Designing a minibinder against a glutathione S-transferase

A helical phenylalanine marks this site on the target, a glutathione S-transferase from Roseobacteraceae: both helices of the 65-residue starting binder rest against it. All structures and binding effects here are computed by structure prediction, and none is measured.

Target sequence: MSLHLMSHALCLYVQRVAISLAEKGVPFKRTYIDLANKPEWFLSISPLGKTPILVVGDQPIFEPVAILEYLEETQDIPLHPADPIARAQHRGWVEFSSSILNDIAKFYATREPKIFDDAISSLGQKFARIEERLGGGHYFEDDRFTMIDAAFGPIFGTSIPSTR

Starting binder: QETFAEKMIEELKPAFRKFIEKFEENDDEFDFDDDDEIQYEFYEKTRKIFKDFFTSVKKKKRRKR

That phenylalanine is the target's F127. Substitutions always name binder residues, and the residues they touch belong to the target. Each mutant is made from the running best and compared with it.

1. F16->I/F50->H/K58->Q alters both helices. F16 packs on F116, F50 sits among I104, F107, F127 and I155, and K58 hydrogen-bonds to the backbone of the G135 to Y139 loop. The modelled interaction gets far weaker, and no reliable pose emerges. Polar histidine probably suits its oily surroundings poorly, though the other substitutions may contribute.

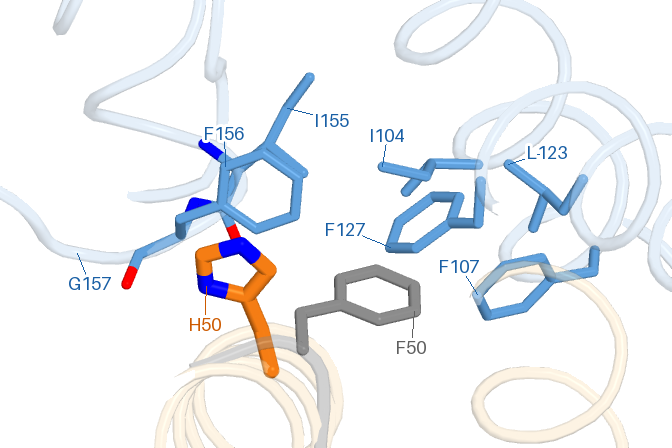
F50->H overlaid on the earlier pose near target I104, F107 and F127, with the old side chain gray, the new orange and target residues blue. Each close-up shows one of several predicted models, with close polar atoms joined by dashes; the text counts only contacts that most of the models share.

2. In L12->V/F50->H/F53->P, binder L12 starts against I120, F50 in its hydrophobic pocket, and F53 against F127, I130, E131 and F156. The mutant comes out far behind in the prediction and cannot be placed with confidence. Besides repeating the histidine, it trades a ring for proline, which may disrupt helix 2.

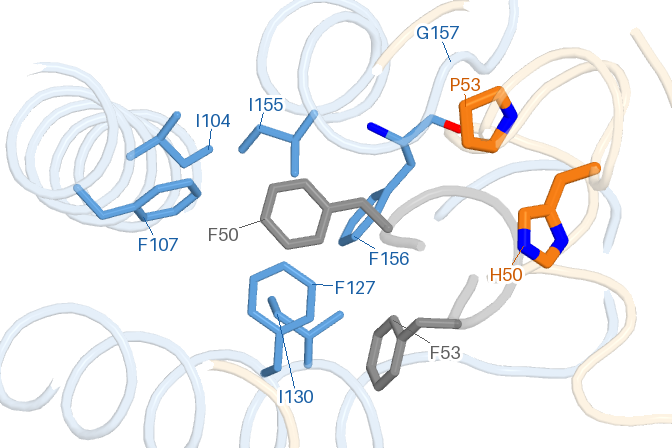
F50->H/F53->P overlaid on the earlier pose near target F127, I130 and F156.

3. I9->M/F16->W/Q39->F replaces I9, on I120 and G124; F16, on F116; and Q39, which has no steady partner. This is predicted to strengthen binding, and it becomes the running best. W16 spreads over T110 to P113 as well as F116 and hydrogen-bonds to the T110 backbone. F39 reaches L10 and Y108, while M9 meets F116, D117 and I120. Wider packing probably helps, but no substitution is isolated.

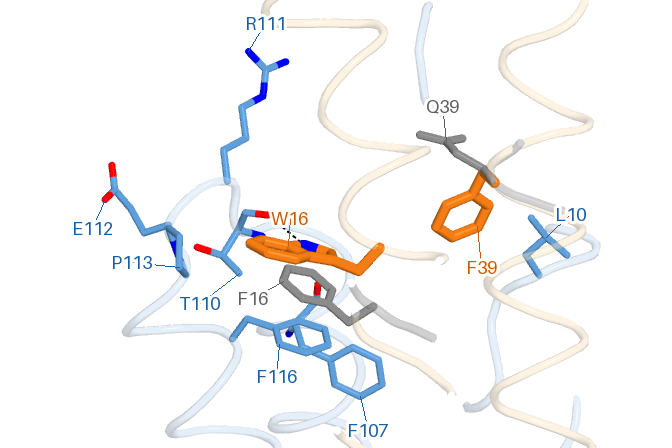
F16->W/Q39->F with target L10, T110 to P113 and F116.

4. F50->H/F53->G/K58->R removes both helix 2 rings that touch F127, plus the lysine holding the target loop. It is predicted to destabilize the complex greatly, leaving no trustworthy pose. Glycine offers no side chain and favors helices poorly, which probably compounds the loss at position 50.

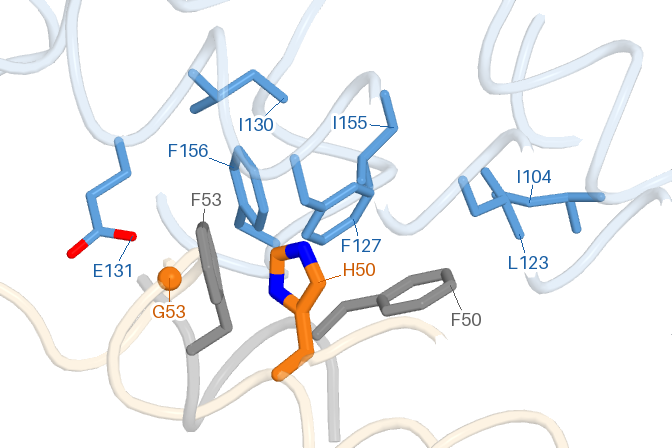
F50->H/F53->G overlaid on the earlier pose near target I104, F127 and F156.

5. I20->A/K51->E/K61->E changes I20, on R111; K51, which grazes F156; and K61, hydrogen-bonded to the E131 and L134 backbone. Predicted binding is about the same. A20 still meets R111, and E61 touches G135 without those bonds, suggesting that they are dispensable.

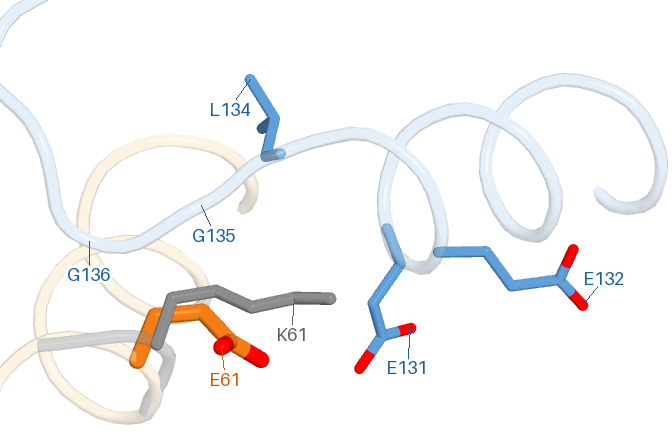
K61->E beside target E131, L134 and G135.

6. With F4->L/F19->Y/F42->H, the outgoing rings are F4 on F127, F19 at the fringe of Y108, and F42 on F107 and Y108. The modelled interaction gets weaker. Each new residue keeps the same partners, so the contacts explain little, although histidine may be too polar for this aromatic patch.

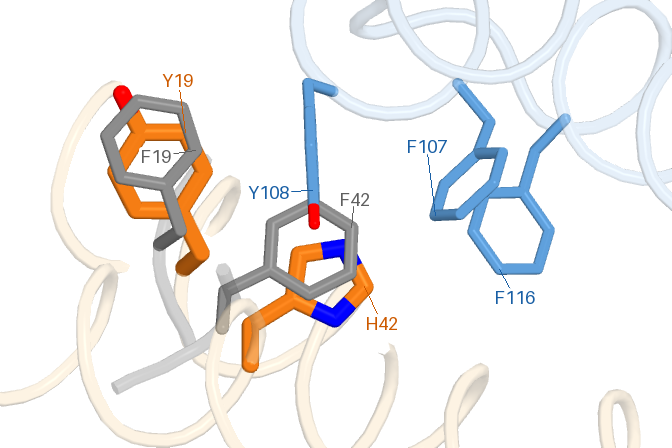
F42->H/F19->Y near target F107 and Y108.

7. Y43->M/K51->M/K61->L replaces Y43, on L10 and Y108, along with the peripheral K51 and the backbone-bonding K61. The prediction is essentially level. M43 keeps both partners, and L61 lies along L134 to G136 without hydrogen bonds. Neither the ring at 43 nor these charges seem essential.

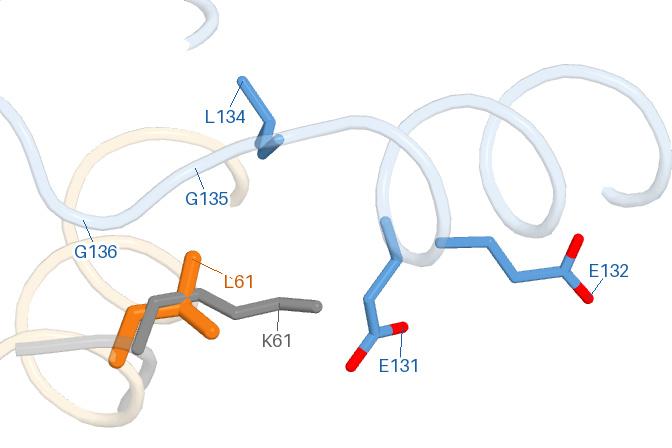
K61->L beside target L134, G135 and G136.

8. A5->F/W16->S/F42->M involves A5, just short of I120 and G124; W16, spanning T110 to P113 and F116; and F42, on F107 and Y108. It is predicted to weaken binding sharply. F5 now packs on I120 and G124, but S16 retains only F116 and M42 only F107. The lost aromatic coverage probably outweighs the gain.

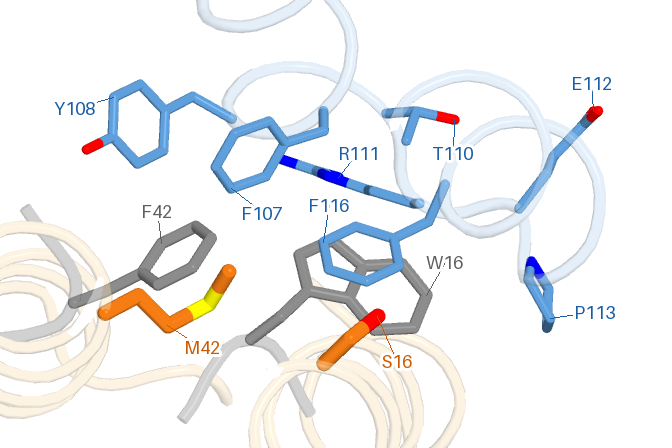
W16->S/F42->M with target F107, Y108, T110 to P113 and F116.

9. In K13->I/F53->D/K58->E, K13 starts on F116 with a salt bridge to D117, F53 on F127, E131 and F156, and K58 bonded to the loop. The mutant falls far behind in the prediction, with no dependable pose. Plausibly, aspartate is unwelcome beside the rings and E131, while glutamate cannot donate hydrogen bonds to the loop's carbonyls.

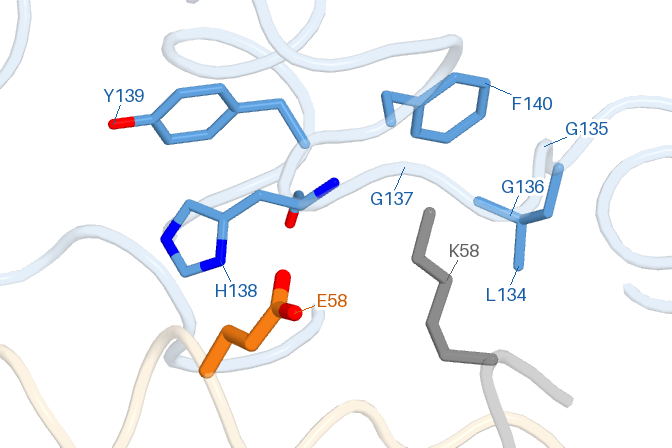
K58->E overlaid on the earlier pose beside target L134 to F140.

10. F50->V/V57->Y/K61->M changes F50, on I104, F127 and I155; V57, on E131 and L134; and K61, at the loop. The modelled interaction gets much weaker, and the placement is uncertain. Since position 61 tolerates other substitutions, an underfilled pocket at 50 or crowding at 57 is the likelier cause.

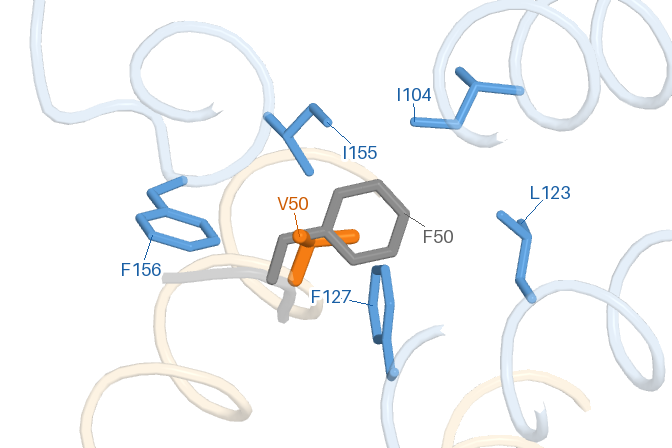
F50->V among target I104, F127 and I155.

11. Y43->E/K60->S/K61->R replaces Y43, on L10 and Y108; K60, brushing E131; and K61, bonded to the E131 and L134 backbone. Predicted binding hardly moves. E43 keeps only Y108, S60 has no steady partner, and R61 preserves the hydrogen bonds. These positions appear permissive.

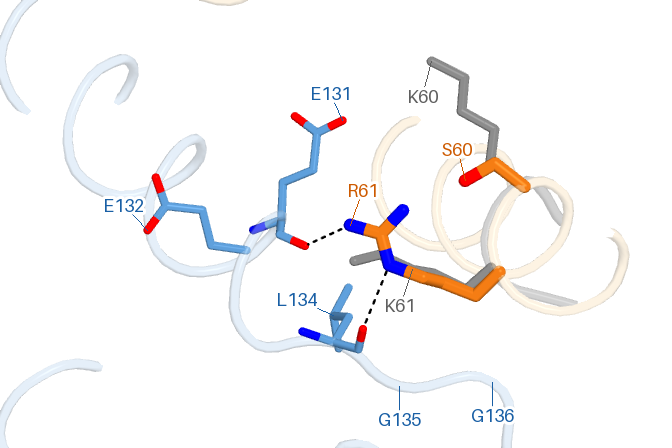
K61->R/K60->S near target E131, L134 and G135.

12. K13->R/I20->Q/F50->I alters the salt bridge to D117, the contact with R111, and the ring against I104, F127 and I155. It is predicted to destabilize the complex. R13 keeps the bridge and Q20 adds a bond to the T110 backbone, but I50 loses I104 while picking up F156. Hydrophobicity may be insufficient here without phenylalanine's reach.

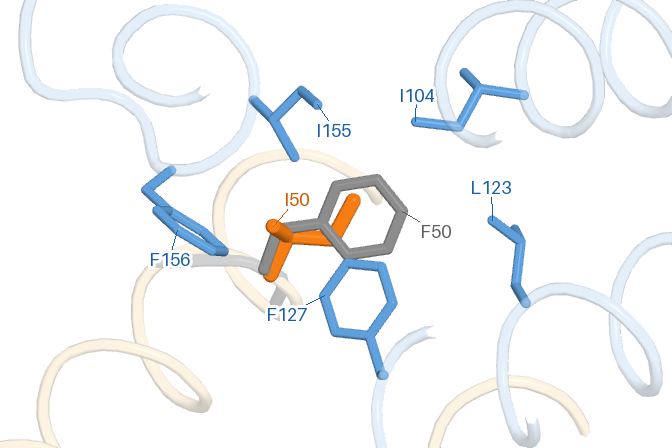
F50->I among target I104, F127, I155 and F156.

13. For Y40->L/Y43->P/R62->K, Y40 has no steady partner, Y43 touches L10 and Y108, and R62 bonds to the G136 and G137 backbone. Binding is predicted to weaken greatly, and no convincing pose is found. Position 43 accepts methionine and glutamate, so proline's strain on the helix is a more plausible cause than the missing ring.

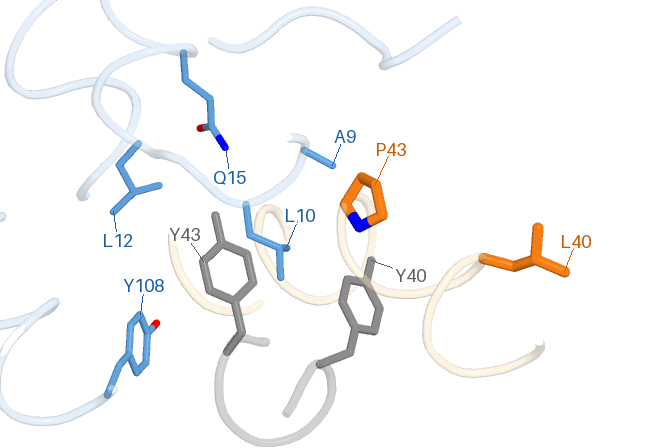
Y43->P/Y40->L overlaid on the earlier pose near target L10, L12 and Y108.

14. F4->P/L12->I/F54->Y changes F4, on F127; binder L12, now only skimming F116 and I120; and F54, on L134, F156 and T158. The mutant comes out ahead in the prediction and becomes the running best. I12 packs on F116 and I120, Y54 keeps its partners, and P4 meets E131 as binder A5 and M8 settle onto F127. Helix 1 may seat better, with proline tolerated near its start, but the credit cannot be divided.

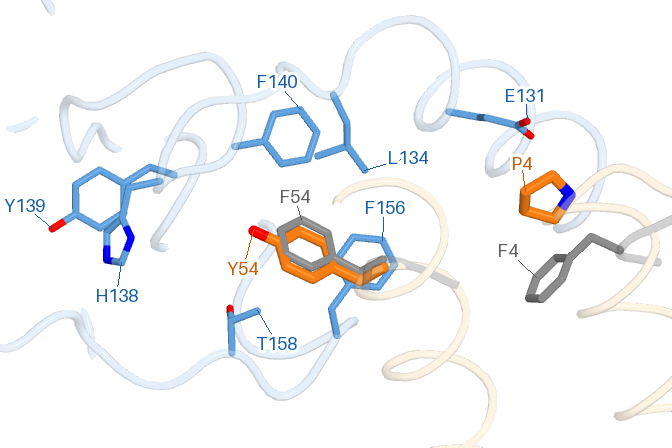
F54->Y/F4->P with target E131, L134, F156 and T158.

15. F42->I/K51->R/Y54->L replaces F42, on F107 and Y108; K51, at the edge of F156 and G157; and Y54, on L134, F156 and T158. The modelled interaction gets far weaker. Although R51 bonds to the F156 backbone, I42 loses Y108 and L54 loses T158. The aliphatic side chains probably cover too little surface.

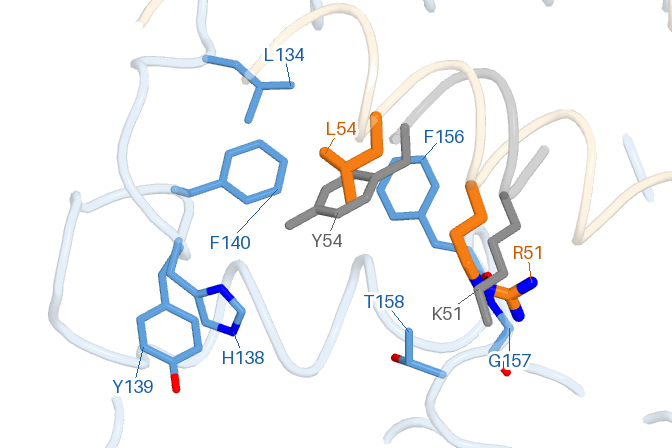
Y54->L/K51->R near target L134, F156 and T158.

16. In Q1->G/T46->V/R47->Q, Q1 has no steady partner, T46 hydrogen-bonds to Y108, and R47 touches target L12 and bonds to the P154 and I155 backbone. Predicted binding is about unchanged. V46 packs on F107 and Y108, while Q47 makes only glancing contact. The hydrogen bonds may matter little, or the new packing may offset their loss.

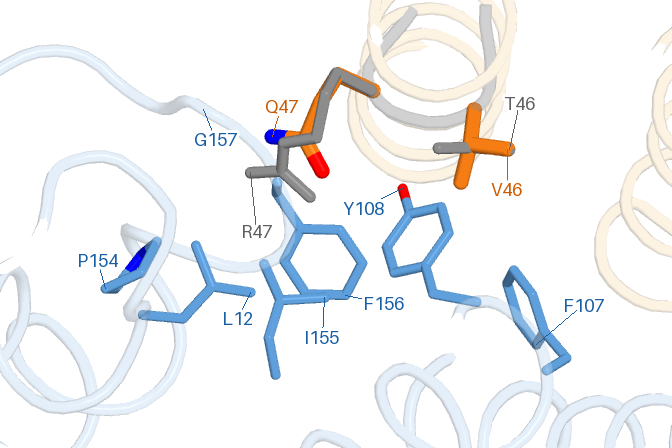
R47->Q/T46->V near target F107, Y108, P154 and I155.

17. F39->N/Y43->D/K51->R changes F39, on Y108; Y43, on L10 and Y108; and K51, bordering F156 and G157. It is predicted to destabilize the complex severely. The pose shifts: N39 meets target Y13 and forms a backbone hydrogen bond with target L12, while D43 and R51 make only faint contact. Because glutamate is tolerated at 43, losing both rings together, or aspartate's poor helix propensity, may be responsible.

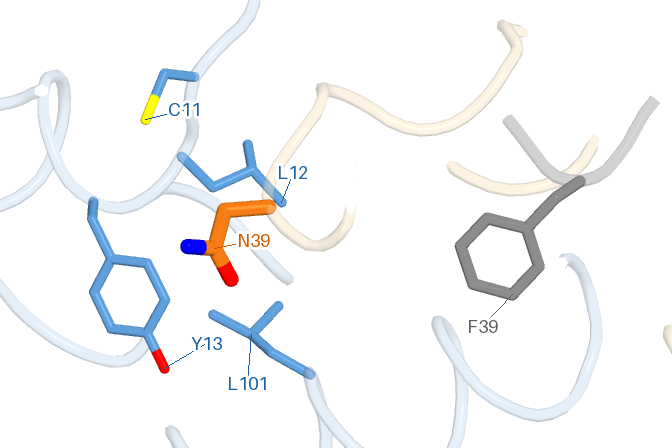
F39->N near target L12 and Y13, with the old binder overlaid on the new pose.

The best design overall is mutant 14, which carries I9->M/F16->W/Q39->F and F4->P/L12->I/F54->Y. It comes out far ahead of the start in the prediction, with a confidently modelled interface.

Final binder: QETPAEKMMEEIKPAWRKFIEKFEENDDEFDFDDDDEIFYEFYEKTRKIFKDFYTSVKKKKRRKR

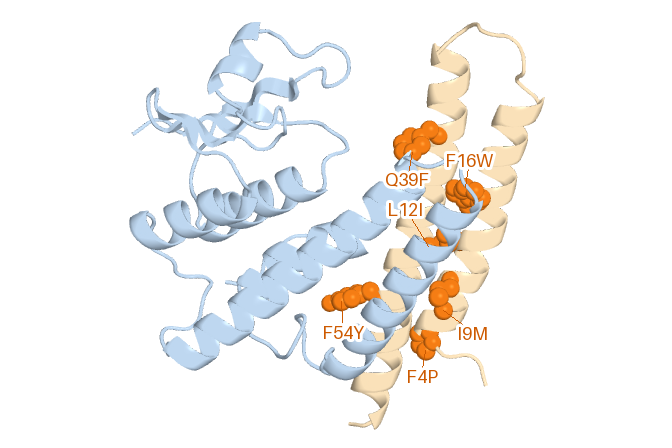
The final complex, with the target pale blue, the binder pale orange and side chains that differ from the start as orange spheres.

The predictions favor broad aromatic packing, though grouped substitutions make each position's role an inference. On binder helix 2, they favor phenylalanine at 50 and 53 around target F127, tyrosine or phenylalanine at 54 against L134, F156 and T158, and rings at 39 and 42 beside Y108. On helix 1, they favor tryptophan at 16 across target T110 to P113 and F116, with hydrophobic residues at 9 and 12 against I120. Lysine at 58 suits the target's loop backbone, though it is never changed independently of 50 or 53. Binder positions 20, 51, 60 and 61 appear more forgiving, as does 43 within limits. The predictions disfavor smaller or polar replacements for the central rings and proline within helix 2, and an extra hydrogen bond does not appear to repay lost packing.